# Mutating a nanobody against a cupin domain

The nanobody covered a patch of a cupin domain-containing protein from Alphaproteobacteria: a loop of mostly small residues, the polar strands beside it, and the tail of the chain.

Target sequence: MSAHFRATAAIVFALSASAAVAQDKGYPLKTLLSARQSVVGEPLKYPATGDARVTAAIITLAPGASTIEHEHGVPLFAYMLDGELTVDYGARGKRVYKKGDAFMEAMAVPHAGTNTGNVPVRILAVYMGADGAKNTIPTGQ

Starting nanobody: QVQLVESGGGLVQAGGSLRLSCAASGFTSTPRVMAWYRQAPGKEREWVAAIYITFNLIKYADSVKGRFTISRDNAKNTVYLQMNSLKPEDTAVYYCYVAYRGSYWGQGTQVTVSA

This is the structural model for those sequences.
Amino acid sequence: MSAHFRATAAIVFALSASAAVAQDKGYPLKTLLSARQSVVGEPLKYPATGDARVTAAIITLAPGASTIEHEHGVPLFAYMLDGELTVDYGARGKRVYKKGDAFMEAMAVPHAGTNTGNVPVRILAVYMGADGAKNTIPTGQ
Amino acid sequence: QVQLVESGGGLVQAGGSLRLSCAASGFTSTPRVMAWYRQAPGKEREWVAAIYITFNLIKYADSVKGRFTISRDNAKNTVYLQMNSLKPEDTAVYYCYVAYRGSYWGQGTQVTVSA
Repeated sequence: MSAHFRATAAIVFALSASAAVAQDKGYPLKTLLSARQSVVGEPLKYPATGDARVTAAIITLAPGASTIEHEHGVPLFAYMLDGELTVDYGARGKRVYKKGDAFMEAMAVPHAGTNTGNVPVRILAVYMGADGAKNTIPTGQ
Repeated sequence: QVQLVESGGGLVQAGGSLRLSCAASGFTSTPRVMAWYRQAPGKEREWVAAIYITFNLIKYADSVKGRFTISRDNAKNTVYLQMNSLKPEDTAVYYCYVAYRGSYWGQGTQVTVSA
């Protein structure tokens, strides 16, 4: 019975959950994300022109499948419904997202998401866009 | 530009072996993923095995673990699927999949396993 269980406890003490610890006295909610930047540190900014157009979609990837390389012209909130997604941000490193993770995806940094698990990936994607703005911009080929 | 050509399919008796090959061309750098999928008649395409090149990881579907081996030849940009201990339920069209900057599929090669 090794120090590994104490290292797990140290992780609990050293790392606060990134979700805010909030007391909701009259409006019970669980904060999934509150962010000013994308996962790669880009400042978030809503489109400055055009009528708002929010697009909510489910992205599904079979095991082994990957998206094309792409960027986003608008902020994208993503929430992992199922599976394990690995995203390579190039020089910014890679990240693994699992069921229950919420994040603001990279915008002007090219990326591709790959299902590195054994079950389908399902992602709730909410593009915080506007008329005339491009939600997804392919950069491959 | 990117082209995928599968080969090695055919008819084999249960318990036998086949080796599938997928020759990939048109890449200027190393692909991100090379994988095999299969589709039996009347069924949805299903994942079989993958090499996640950029993550240095190999994974298999549970139904083929211990019987199938995925590998690649870096110099030839070729991915292989060694299929041993074949069963009639392995009968399907097998597709090569490559994720590079985009995602690409081969035309498929038929594998038929007779009882």

All structures and changes in binding described here were computed, not measured. Residues are numbered sequentially along each chain, not by an antibody scheme. Every mutation was made in the binder, and each trial was compared with the reference, the best design up to that point.

## Trial 1

K59R+Y97F altered two polar contacts. K59 in CDR2 formed a salt bridge with target E84 and a hydrogen bond to the T116 backbone. Y97 in CDR3 lay against target A65 and bonded to the S66 backbone.

The predicted verdict on this variant was a severely impaired binder. It could not be placed reliably on the target. Arginine may have fitted the lysine's site poorly, or the tyrosine's hydroxyl may have been missed.

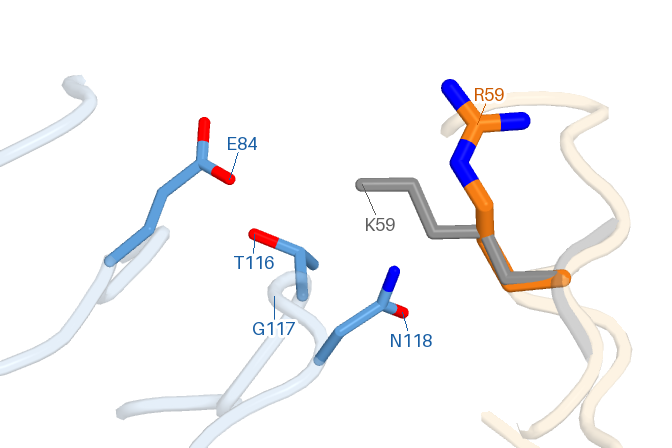
K59R on the earlier pose near target E84 and T116, with the old side chain gray, the new one orange and target residues blue. Only one of the repeated predictions is pictured each time, with dashes for its possible hydrogen bonds; only those that persist from model to model count as bonds in the text.

## Trial 2

V33T+A99S+R101A+S103D changed CDR1 and CDR3. V33 grazed target G64 and T114, A99 grazed S66, and S103 bonded to the S66 backbone. R101 made a salt bridge and a backbone hydrogen bond with target E69, and also reached T139 and G140.

With these mutations, the complex was predicted to form more readily, and the variant became the reference. T33 now bonded to the target's G64 backbone, while S99 packed against A65 and bonded to the S66 backbone. A101 touched target Q141, and D103 only brushed A65. Binder R32 traded its hydrogen bonds to S66 and T67 for one to the Q141 backbone, and Y37 lost its bond to A65. Small hydroxyl side chains plausibly suited the loop's exposed backbone, though no single mutation could be credited.

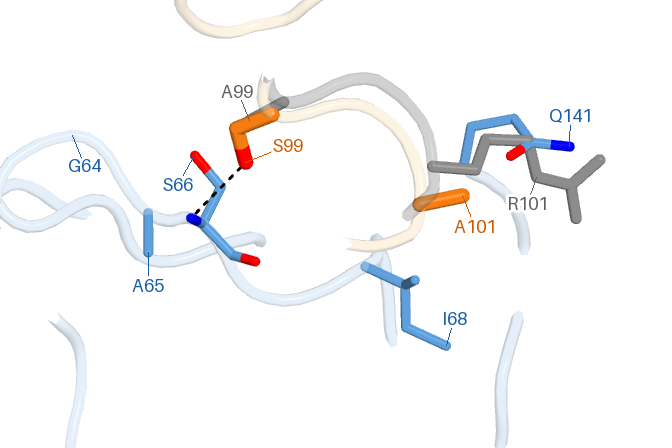
R101A and A99S, with the old binder laid onto the new pose, near target A65, S66 and Q141.

## Trial 3

Y52L+T54V+L57T+A101Y fell mostly in CDR2. Y52 rested on target T114 and T116, T54 on D88 and A101 on Q141, while L57 had no lasting contact.

Against the reference, the variant likely lost heavily on predicted binding. No dependable pose emerged. Losing the flat ring over the two threonines was one possible cause among several.

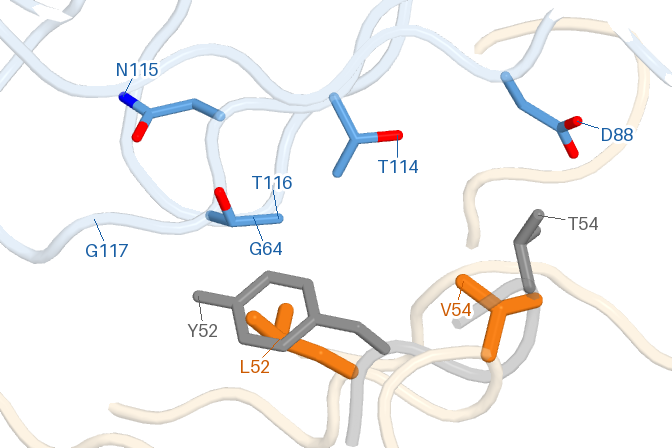
Y52L and T54V near target D88, T114 and T116.

## Trial 4

T33I replaced the CDR1 threonine that packed against target G64 and bonded to its backbone.

The modelled interaction suffered greatly, and the binder's position became uncertain. Isoleucine keeps threonine's branching but is larger and lacks the hydroxyl, so it probably removed a hydrogen bond while crowding the loop.

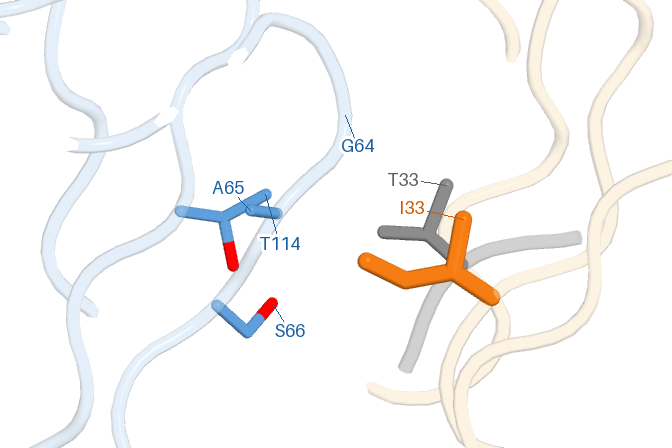
T33I beside target G64, A65 and S66.

## Trial 5

R32K+Y52N+Y97S+A101W touched all three CDRs. R32 lay on target S66 and bonded to the Q141 backbone. Y52 covered target T114 and T116, Y97 covered G64 and A65, and A101 met Q141.

The computed call was much worse. With no trustworthy complex to inspect, the cause stayed open, although shrinking two aromatic residues would have removed considerable packing surface.

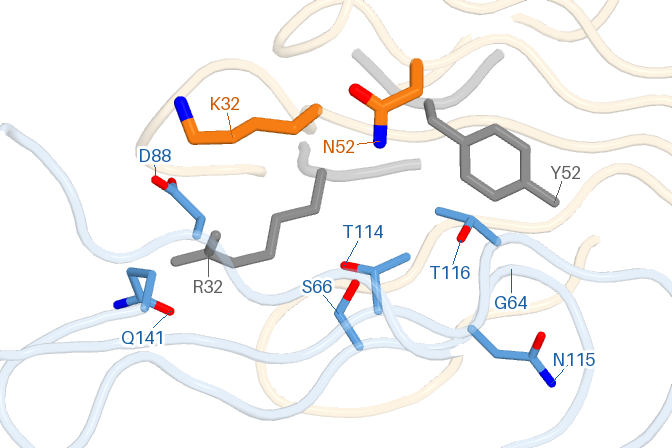
Y52N and R32K on the earlier pose, near target S66, T114, T116 and Q141.

## Trial 6

K59S+S99Q shortened one side chain and lengthened another. K59 engaged target E84 and the T116 backbone, while S99 touched A65 and bonded to the S66 backbone.

The prediction for this variant was a badly impaired binder, with no convincing placement. Serine cannot make the salt bridge, and glutamine may have been too long to sit so near the loop. Either could have been responsible.

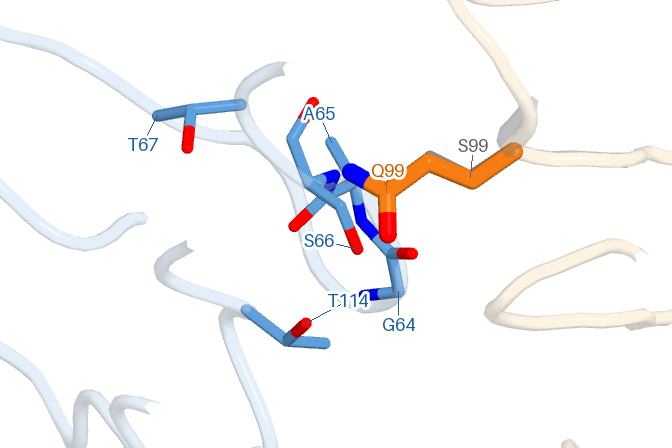
S99Q on the earlier pose, beside target A65, S66 and T67.

## Trial 7

Y97F, this time alone, removed the hydroxyl from the CDR3 ring that lay over target G64 and A65.

The complex was expected to form more readily, and F97 was carried forward. It kept the same packing, so the contacts did not explain the gain. Y97 had already lost its bond to target S66, and a buried hydroxyl without a partner can be costly. The result cast suspicion on K59R in trial 1, although the background there was different.

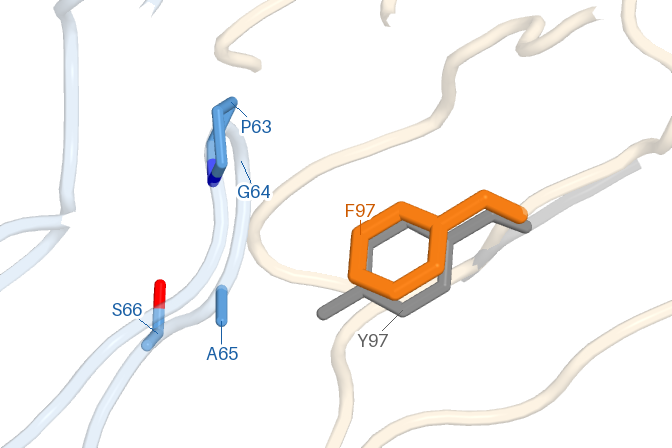
Y97F over target P63, G64, A65 and S66.

## Trial 8

R32N shortened the CDR1 arginine that rested on target S66 and bonded to the Q141 backbone.

Compared with the reference, R32N was predicted to lose by a wide margin. The variant found no reliable pose. Asparagine can donate hydrogen bonds, but it probably lacked the reach to link the target's loop and tail.

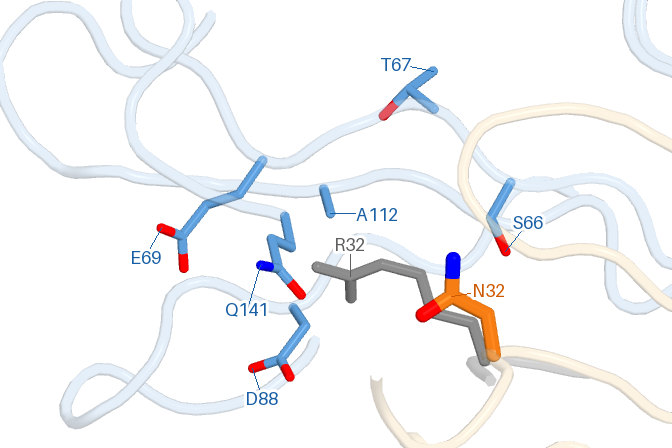
R32N near target S66, T67 and Q141.

## Trial 9

T33I was tried again, now alongside F97. T33 still packed on target G64 and bonded to its backbone.

The predicted interaction suffered severely, again without a credible pose. The same result in two backgrounds strengthened the case for a small hydrogen-bonding residue here.

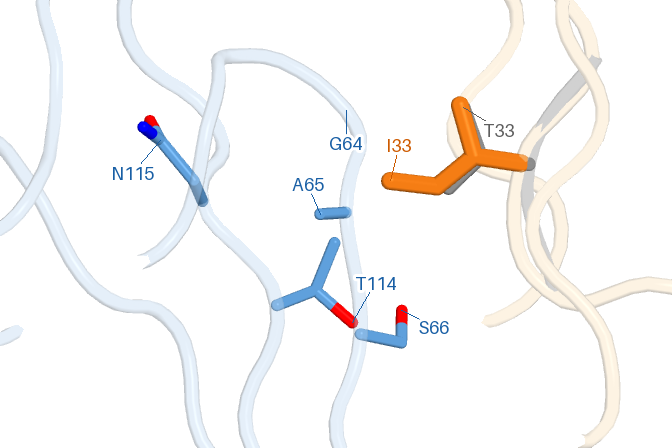
T33I on the earlier pose, near target G64, A65 and T114.

## Trial 10

T54R+F55L changed neighbors in CDR2. T54 touched target D88, and F55 spread across T86, D88, K94, T114 and T116.

The predicted call was better, and both mutations joined the reference. L55 kept target T86, D88 and K94 and added a backbone hydrogen bond with K94, while R54 only skimmed D88 and Q141. Binder R32 regained its bond to the T67 backbone, and Y100 settled against Q141. The smaller leucine may have let the binder sit more snugly, but the two mutations were not separated.

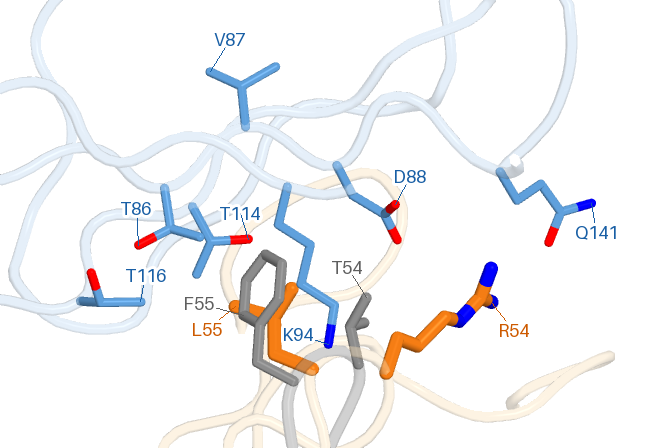
F55L and T54R near target T86, D88, K94 and Q141.

## Trial 11

R32D reversed the charge of a residue that now packed on target S66 and bonded to the backbones of T67 and Q141.

The modelled verdict was an impaired binder. D32 kept the S66 packing but neither hydrogen bond. Binder R54 gained a salt bridge with target E69 and contact with A112, which may have softened the loss. As with asparagine, a short side chain seemed unable to replace arginine's reach.

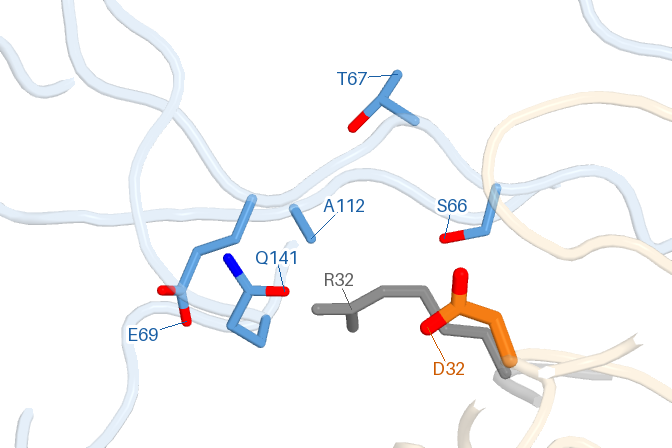
R32D near target S66, T67, E69 and Q141.

## Trial 12

A101V enlarged a CDR3 residue that made only glancing contact with target I68.

The complex was predicted to form about as readily, so A101 stayed. V101 packed against target I68 and Q141, but binder L55 lost its backbone bond to K94. The gain and loss may have cancelled.

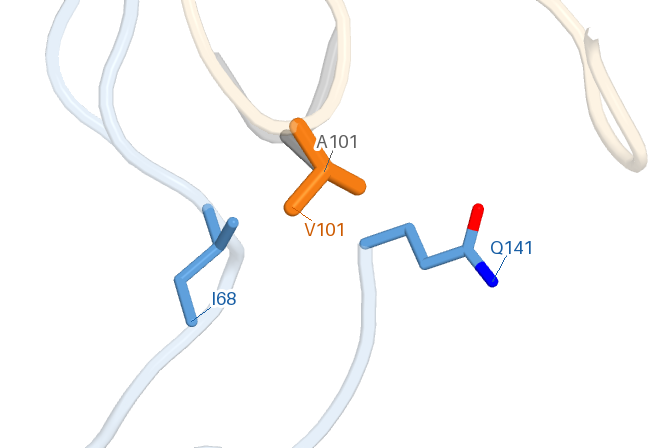
A101V beside target I68 and Q141.

## Trial 13

Y52W+A101G enlarged the ring lying on target T114 and T116 and removed the methyl group that brushed I68.

Against the reference, the pair likely lost badly on computed binding. W52 actually touched more of the target, adding G64 and N115 and bonding to the N115 backbone, and binder L57 reached T116. G101 stayed peripheral. However, binder R32 lost its bond to T67, Y37 its packing on P63, and L55 its bond to K94. The larger ring may have displaced the binder, or glycine may have loosened CDR3.

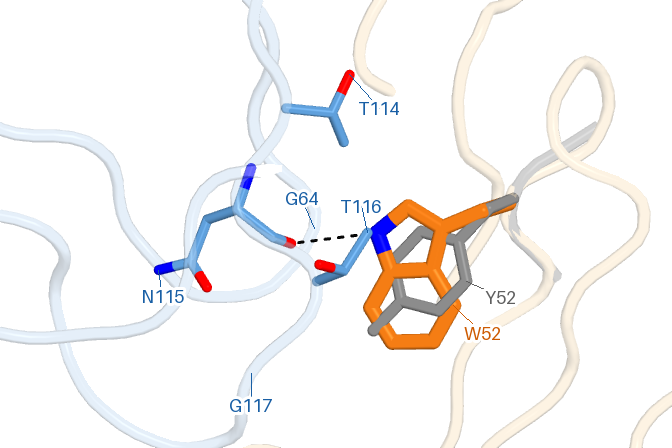
Y52W against target G64, T114, N115 and T116.

## Trial 14

T33V+R54T+F97Y+S99A restored four starting residues. T33 and S99 bonded to the target backbone at G64 and S66, F97 covered G64 and A65, and R54 lightly touched D88 and Q141.

The interaction was predicted to suffer greatly, and no pose could be trusted. Losing both small hydroxyls was a plausible cause. Valine has nearly threonine's shape, which hinted that hydrogen bonding mattered at position 33, though the other reversions blurred the comparison.

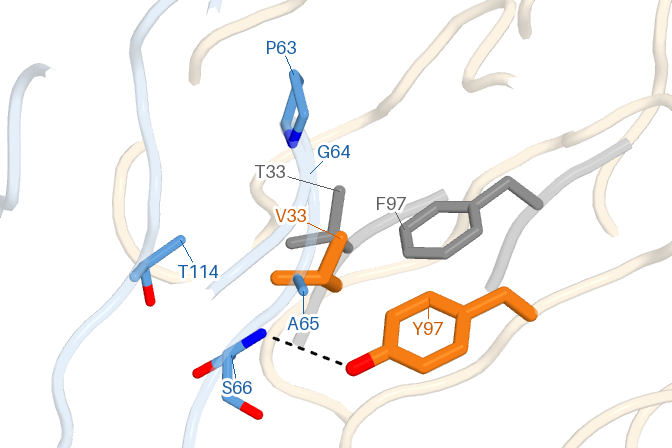
F97Y and T33V near target G64, A65 and S66.

## Trial 15

R32W+T33E+K59T+D103Y replaced four polar residues. R32 bonded to target T67 and Q141, T33 to G64, and K59 to E84 and T116, while D103 grazed A65 and S66.

The computed call was far worse, with no settled binding position. Three polar anchors changed at once, so the loss could not be assigned to any one.

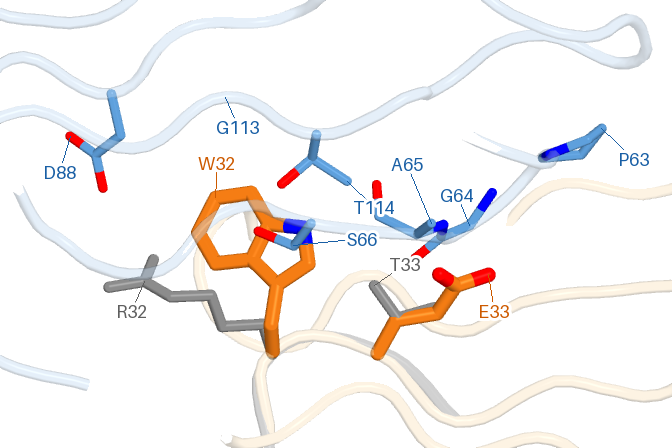
R32W and T33E on the earlier pose, near target G64, S66 and T114.

## What the target wants from a binder

The best design came from trial 10 and carried V33T+T54R+F55L+Y97F+A99S+R101A+S103D. It was predicted to bind far better than the start, with a confidently modelled interface.

Final nanobody: QVQLVESGGGLVQAGGSLRLSCAASGFTSTPRTMAWYRQAPGKEREWVAAIYIRLNLIKYADSVKGRFTISRDNAKNTVYLQMNSLKPEDTAVYYCFVSYAGDYWGQGTQVTVSA

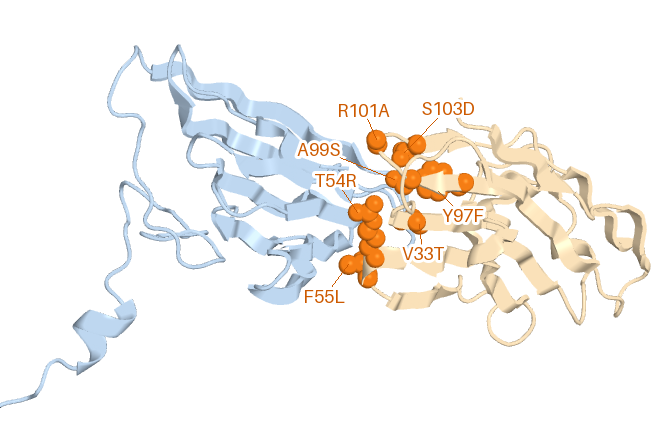
The final complex, with the target pale blue, the binder pale orange and the mutated side chains as orange spheres.

The predictions favored hydrogen bonds to the backbone of the target's P63–T67 loop. Small hydroxyl residues, T33 and S99, bonded at close range, while the long R32 linked that loop to target Q141, which binder Y100 also engaged. Phenylalanine at binder position 97 covered G64 and A65, and framework Y37 and W47 flanked P63.

Beside the loop, the favored design kept Y52 over target T114 and T116, placed L55 on T86, D88 and K94, and paired K59 with E84. The evidence for these three came only from combined mutations. Binder position 101 accepted either alanine or valine.

The predictions argued most clearly against shortening R32 or putting a larger, nonpolar residue at position 33. They also disfavored every variant that changed Y52 or K59, and gave no reward for extra contacts that came at the expense of existing ones.